Designing an antibody Fv against a YabP/YqfC family protein

The target is a YabP/YqfC family sporulation protein from Pumilibacter.

Target sequence, whose residues carry no prefix below: MENTENVKLRGGHEFKLVCREKGSLTGIEKVVSSCDTSLNLISTCGNLLISGEKLKIIKFNASDGTLDFEGSVQSVKYSGAKQPLFKRIFK

Starting Fv, with heavy (H:) and light (L:) chains each numbered sequentially: VH: QVQLQQSGPGLVKPSQTLSLTCGISGDSVSSSGVFWNWLRQSPSRGLEWLGRTHYKEKWYNDYAVSMKSRITINPDTSRNQFSLQLNSVTPEDTAVYYCARQQDGPELKGWMGFDVWGRGTLVTVSS VL: QSVLTQPPSASGTPGQRVTISCSGSSSNIGSVGVNWYQQVPGKPPKLLIYYDDERPSGVSDRFSGSKSGTSASLAISGLQSEDEADYYCEAQDVLINEWVFGGGTKLTVL

Every structure and every effect on binding here is a model's prediction, not a measurement.

1. H:Asp104→Glu lengthens an acidic side chain in CDR-H3 that rests against the target's Lys59 and forms a salt bridge with it. Should the binder carry this mutation, its affinity is predicted to hold about steady, and the parent sequence stays as it is. The Fv docks differently, leaving the glutamate without a consistent partner, so the tie says little about the salt bridge itself.

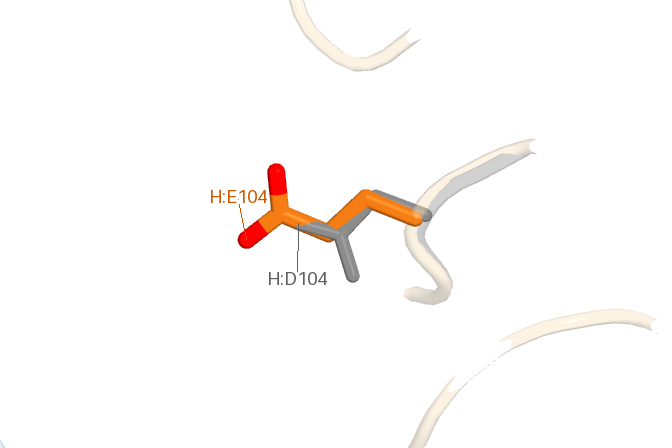
H:Asp104→Glu with the old binder laid onto the new pose, old side chain gray and new orange; target residues, blue in these close-ups, are too distant to appear here. Only one of the repeated predictions is pictured each time, with dashes for its possible hydrogen bonds; only those that persist from model to model count as bonds in the text.

2. H:Glu107→Tyr replaces a CDR-H3 residue that makes a salt bridge to Lys16. Relative to the parent sequence, it seems to leave modelled complex formation unaffected, and it is not kept. The tyrosine hydrogen bonds to Ser24 instead, perhaps trading one polar contact for another of similar worth.

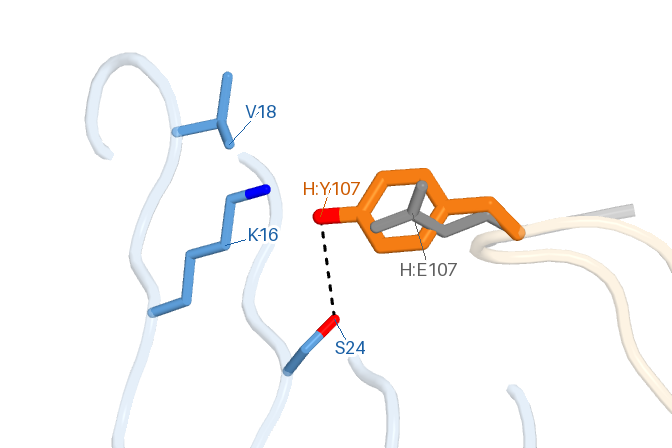
H:Glu107→Tyr with target residues Lys16, Val18 and Ser24.

3. H:Tyr60→Arg changes a CDR-H2 ring that lies against Ser63 and Asp64. The predicted effect is reduced target engagement, so the tyrosine stays. The variant has no reliable docking arrangement to inspect. Arginine might look a natural partner for Asp64, but a flexible, charged chain may be a poor substitute for the tyrosine's fit.

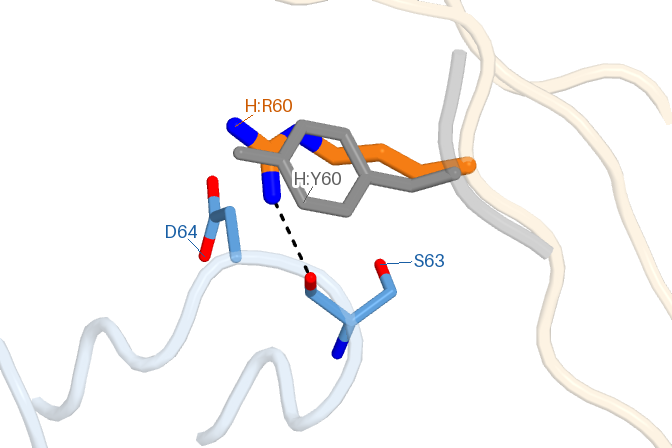
H:Tyr60→Arg with target residues Ser63 and Asp64.

4. L:Gly30→Asn and L:Leu95→Ile arrive together. The CDR-L1 glycine grazes Lys56, and the CDR-L3 leucine sits against Val31. Carrying both, the binder is predicted to bind better, and it becomes the parent sequence. L:Asn30 hydrogen bonds to Asp36, while L:Ile95 skims Val31, Val32 and Ser33. Nearby, L:Ser26 gains a hydrogen bond to the Ser34 backbone, and L:Val94 settles against Val31 and Phe60. The links from H:Arg52 to Asn61 and H:Glu107 to Lys16 are lost. A broader light-chain grip may explain the gain, though neither mutation can be credited alone.

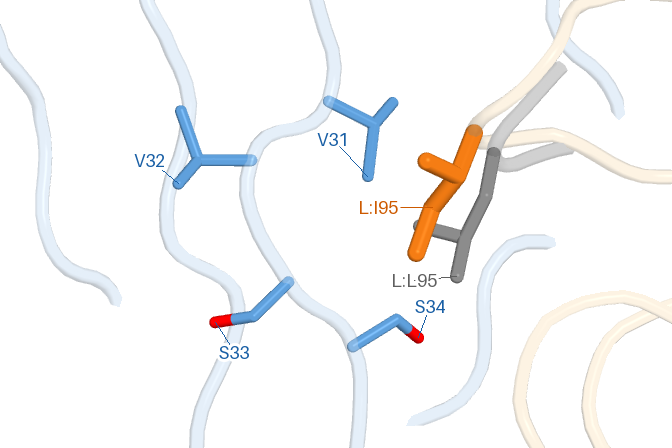
L:Leu95→Ile with target residues Val31 through Ser34.

5. L:Ser31→Lys puts a long, positive side chain where a CDR-L1 serine brushes Ser34, Lys56, Ile57 and Ile58. Should the binder carry it, its predicted affinity falls sharply, and the variant is dropped. No dependable model of the complex emerges. Crowding is a plausible cause, possibly compounded by repulsion from Lys56.

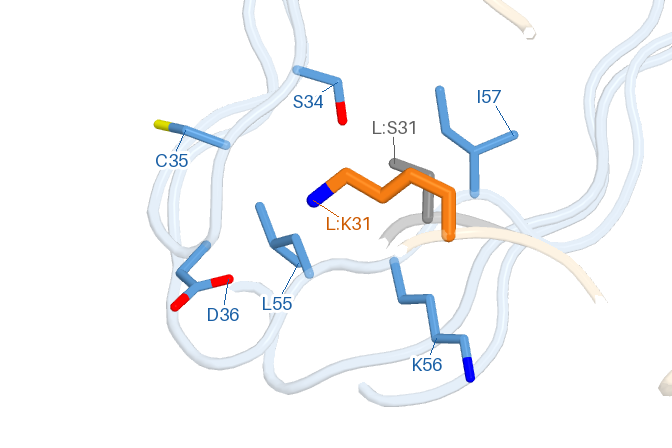
L:Ser31→Lys with target residues including Ser34, Asp36, Lys56 and Ile57.

6. L:Ser31→Tyr swaps the same lightly engaged serine for an aromatic ring. Relative to the parent sequence, this seems to disfavor complex formation in the model, so serine remains. The tyrosine lies against Ser34, Cys35 and Lys56 and hydrogen bonds to the Asp36 backbone. However, L:Ser26 and L:Asn30 lose their hydrogen bonds, and L:Val94 leaves Val31. Together with the lysine result, this suggests that bulk here costs more than its own contacts repay.

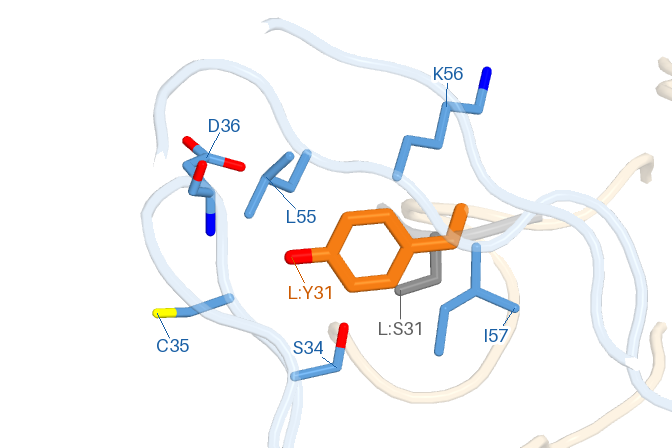
L:Ser31→Tyr with target residues including Ser34, Cys35, Asp36 and Lys56.

7. H:Leu108→Gly removes a CDR-H3 side chain that leans on Lys22. The computed effect is improved target engagement, and the mutation joins the parent sequence. The glycine only grazes Ile58, so the contacts do not explain the gain. The loop may sit more comfortably with less bulk or a freer backbone.

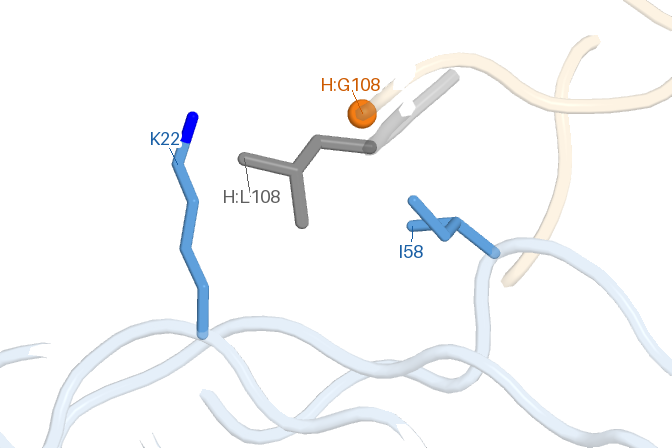
H:Leu108→Gly with target residues Lys22 and Ile58.

8. L:Asn30→Glu is paired with L:Ile95→Tyr. In the current parent sequence, the asparagine just reaches Asp36 and Lys56, and the isoleucine nestles against Val31 and Ser33. Carrying this pair, the binder is expected to bind far worse, and neither mutation is kept. The model cannot place the Fv with confidence. Glutamate could repel Asp36, or tyrosine could be too large, but this variant cannot separate the two.

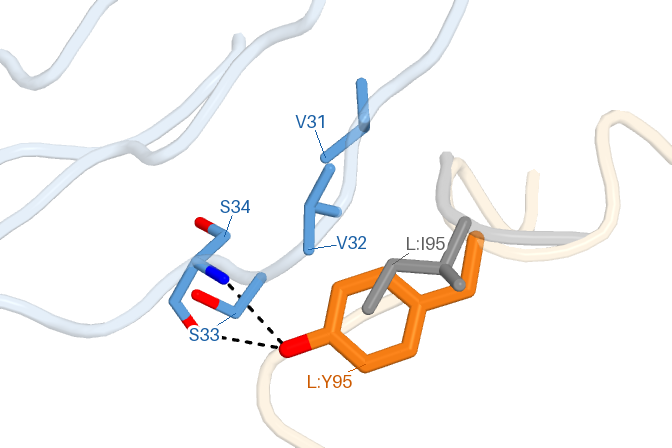
L:Ile95→Tyr with target residues Val31 through Ser34.

9. L:Ile95→Phe changes only the isoleucine that covers Val31 and Ser33. Should the binder carry this ring, its computed affinity drops steeply, so isoleucine stays. Phenylalanine contacts Val31, Val32 and Ser33, but L:Ser26 loses its bond to the Ser34 backbone and L:Val32 loses its packing against Ile58. The larger side chain probably makes room for itself at the expense of CDR-L1.

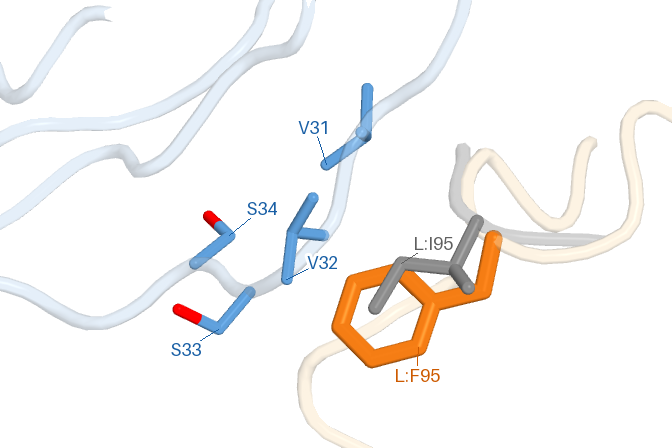
L:Ile95→Phe with target residues Val31 through Ser34.

10. H:Arg52→Thr and L:Val32→Ile alter both chains. The CDR-H2 arginine is in marginal contact with Asn61, while the CDR-L1 valine presses on Ile58. Relative to the parent sequence, the pair is predicted to strongly disfavor complex formation and is set aside. The threonine finds no lasting partner, and the isoleucine only brushes Ile57 and Ile58. H:Asp62 also loses both hydrogen bonds to Ser63, and H:Asp104 stops packing against Lys59. Either mutation could be behind this wider loosening.

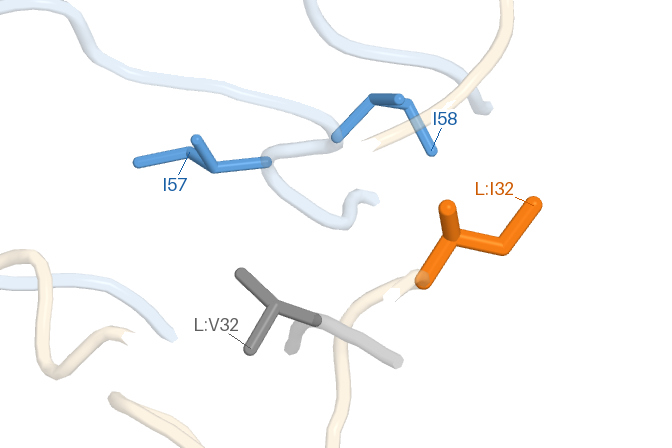
L:Val32→Ile with target residues Ile57 and Ile58.

11. H:Gly105→Glu adds an acid where a CDR-H3 glycine grazes Lys59. Predicted target engagement is greatly reduced, and the glycine is retained. The glutamate makes no stable contact, even with that lysine. Farther away, L:Ser31 loses a hydrogen bond to the Ile57 backbone and L:Ile95 comes off Val31. The loop may need glycine's small size or unusual backbone angles here.

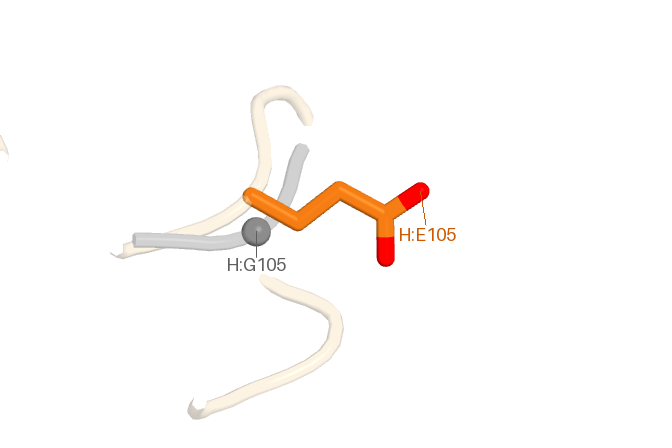
H:Gly105→Glu, with no target residue near enough to draw.

12. H:Gly110→Trp comes with L:Ile95→Met. The CDR-H3 glycine lightly touches Ile58 and Lys59, and the isoleucine rests on Val31 and Ser33. Carrying both, the binder is modelled to bind much worse than the parent sequence, which stands. Tryptophan gains no firmer contact despite its size, and methionine merely skims Val31 and Val32. The L:Ser26 hydrogen bond disappears, and L:Lys67 comes close to the like-charged Lys56. A poor fit at either site could be responsible.

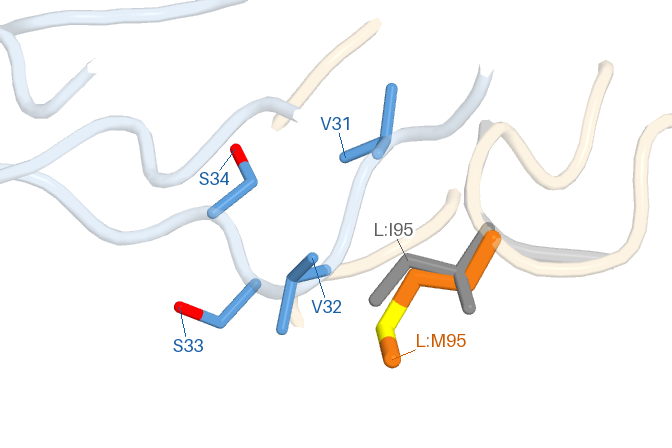
L:Ile95→Met with target residues Val31 through Ser34.

13. H:Trp111→Glu replaces a large CDR-H3 ring lying against Lys59 and Asn61. Should the binder carry it, its predicted affinity rises, and this variant becomes the parent sequence. The glutamate hardly reaches Asn61, but neighboring H:Gly110 gains a backbone-to-backbone hydrogen bond with Ile58. Removing the ring may let the loop approach that target strand. This apparently outweighs the costs: H:Asp62 loses its bond to the Ser63 backbone, H:Asp104 loses its packing against Lys59, and L:Lys67 moves near Lys56.

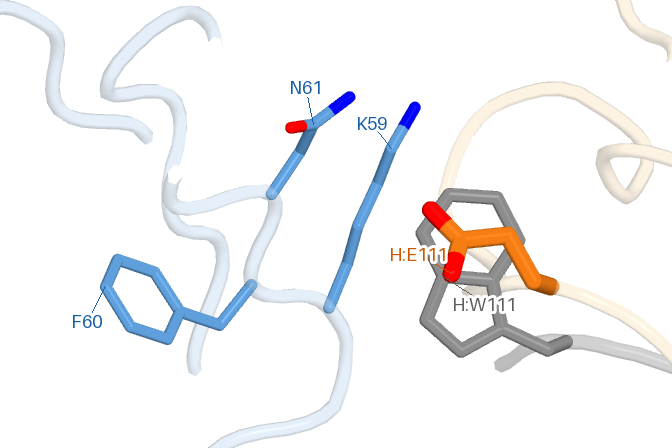
H:Trp111→Glu with target residues Lys59, Phe60 and Asn61.

14. H:Tyr60→Trp and L:Gln92→Trp introduce two large rings. The tyrosine sits against Ser63, and the CDR-L3 glutamine hydrogen bonds to the Phe60 backbone. Relative to the parent sequence, the pair seems to heavily disfavor modelled complex formation, and it is discarded. No trustworthy pose is available to explain why. Losing the glutamine's bond and overcrowding either site are both possibilities.

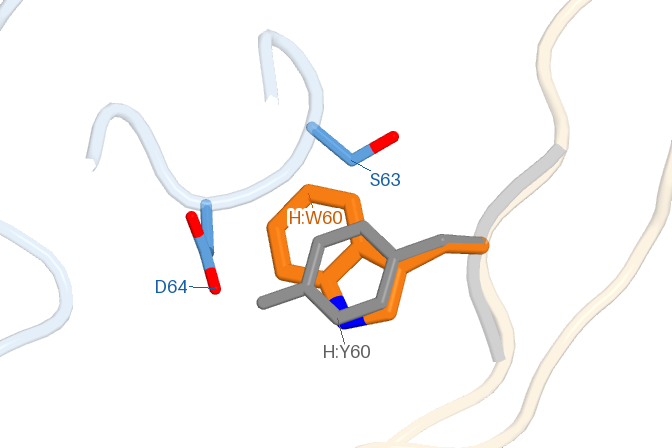
H:Tyr60→Trp, with the variant laid onto the earlier design's pose beside target residues Ser63 and Asp64.

15. L:Ser26→Leu replaces the CDR-L1 serine that hydrogen bonds to the Ser34 backbone. The expected effect is weaker target engagement, so the serine is kept. Leucine lies against Cys35 instead, and L:Ile95 loses its hold on Val31. The new nonpolar contact apparently cannot make up for a well-placed hydroxyl.

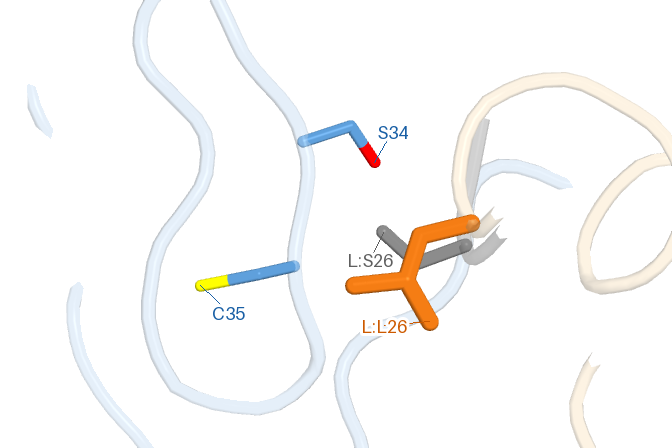
L:Ser26→Leu with target residues Ser34 and Cys35.

16. H:Asp104→Glu returns in the current parent sequence, where the aspartate still forms its salt bridge with Lys59. Carrying it now, the binder is predicted to bind far worse, and aspartate stays. Glutamate makes the same salt bridge, so the contacts offer no explanation. The mutation is roughly neutral in variant 1, with another background and pose, suggesting that the cost of an extra methylene depends on its surroundings.

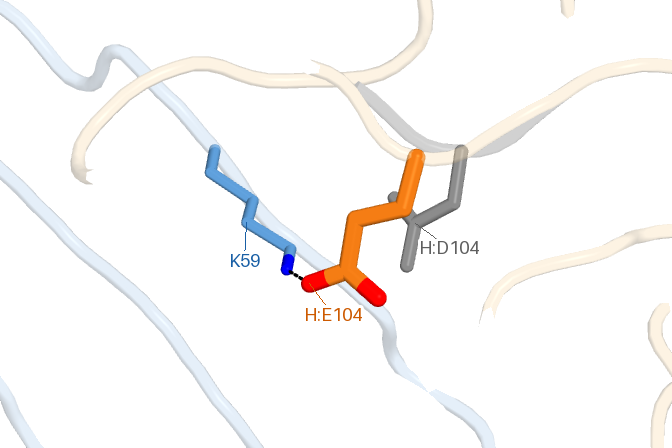
H:Asp104→Glu with target residue Lys59.

17. H:Met112→Lys changes a CDR-H3 residue with no persistent target contact. Should the binder carry it, its computed affinity holds about steady, and the parent sequence is unchanged. Lysine likewise finds no partner, which probably explains the tolerance. L:Val94 picks up contact with Val31 and L:Ile95 with Val32, without a clear benefit.

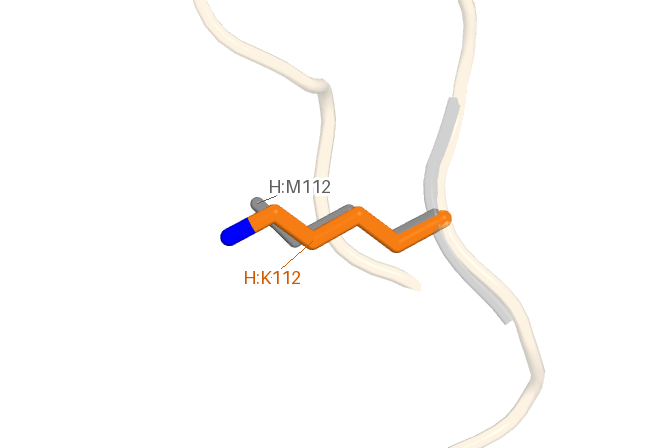
H:Met112→Lys, with no target residue near enough to draw.

The best design overall is variant 13, which carries L:Gly30→Asn, L:Leu95→Ile, H:Leu108→Gly and H:Trp111→Glu. It is predicted to bind far better than the starting Fv, and its interface is modelled with confidence.

Final sequence: VH: QVQLQQSGPGLVKPSQTLSLTCGISGDSVSSSGVFWNWLRQSPSRGLEWLGRTHYKEKWYNDYAVSMKSRITINPDTSRNQFSLQLNSVTPEDTAVYYCARQQDGPEGKGEMGFDVWGRGTLVTVSS VL: QSVLTQPPSASGTPGQRVTISCSGSSSNINSVGVNWYQQVPGKPPKLLIYYDDERPSGVSDRFSGSKSGTSASLAISGLQSEDEADYYCEAQDVIINEWVFGGGTKLTVL

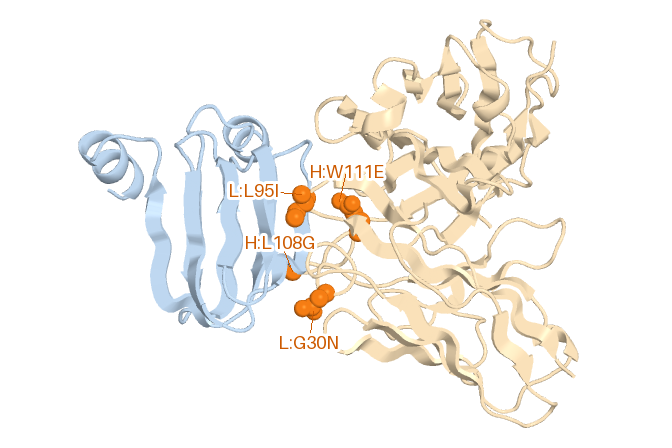
The whole final complex, with the target pale blue, the binder pale orange and the side chains that differ from the start as orange spheres.

The predictions favor a binder that gets close to the target's backbone from Ile57 to Phe60. L:Ser31 and the main chain of L:Val32 hydrogen bond to it at Ile57, the main chain of H:Gly110 at Ile58, and L:Gln92 at Phe60. Compact hydrophobic side chains complete the fit, with L:Val32 on Ile58, L:Val94 on Ile57 and Phe60, and L:Ile95 on Val31 and Ser33.

Around this core, the favored design has a small hydroxyl at L:Ser26 for the Ser34 backbone, a short acid at H:Asp104 for Lys59, and the ring of H:Tyr60 against Ser63. H:Lys56 pairs with Asp64, H:Asp62 bonds to Ser63 and L:Asn97 rests on Ala62, although no variant tests those three.

The predictions mostly argue against added bulk: large residues in place of L:Ser31, a ring in place of L:Ile95, or leucine in place of L:Ser26. They also disfavor the charges tried at H:Tyr60 and H:Gly105, despite opposite charges nearby on the target. What they favor in CDR-H3 is replacing the large hydrophobic side chains of H:Leu108 and H:Trp111, with glycine and glutamate respectively, even though both give up contacts of their own.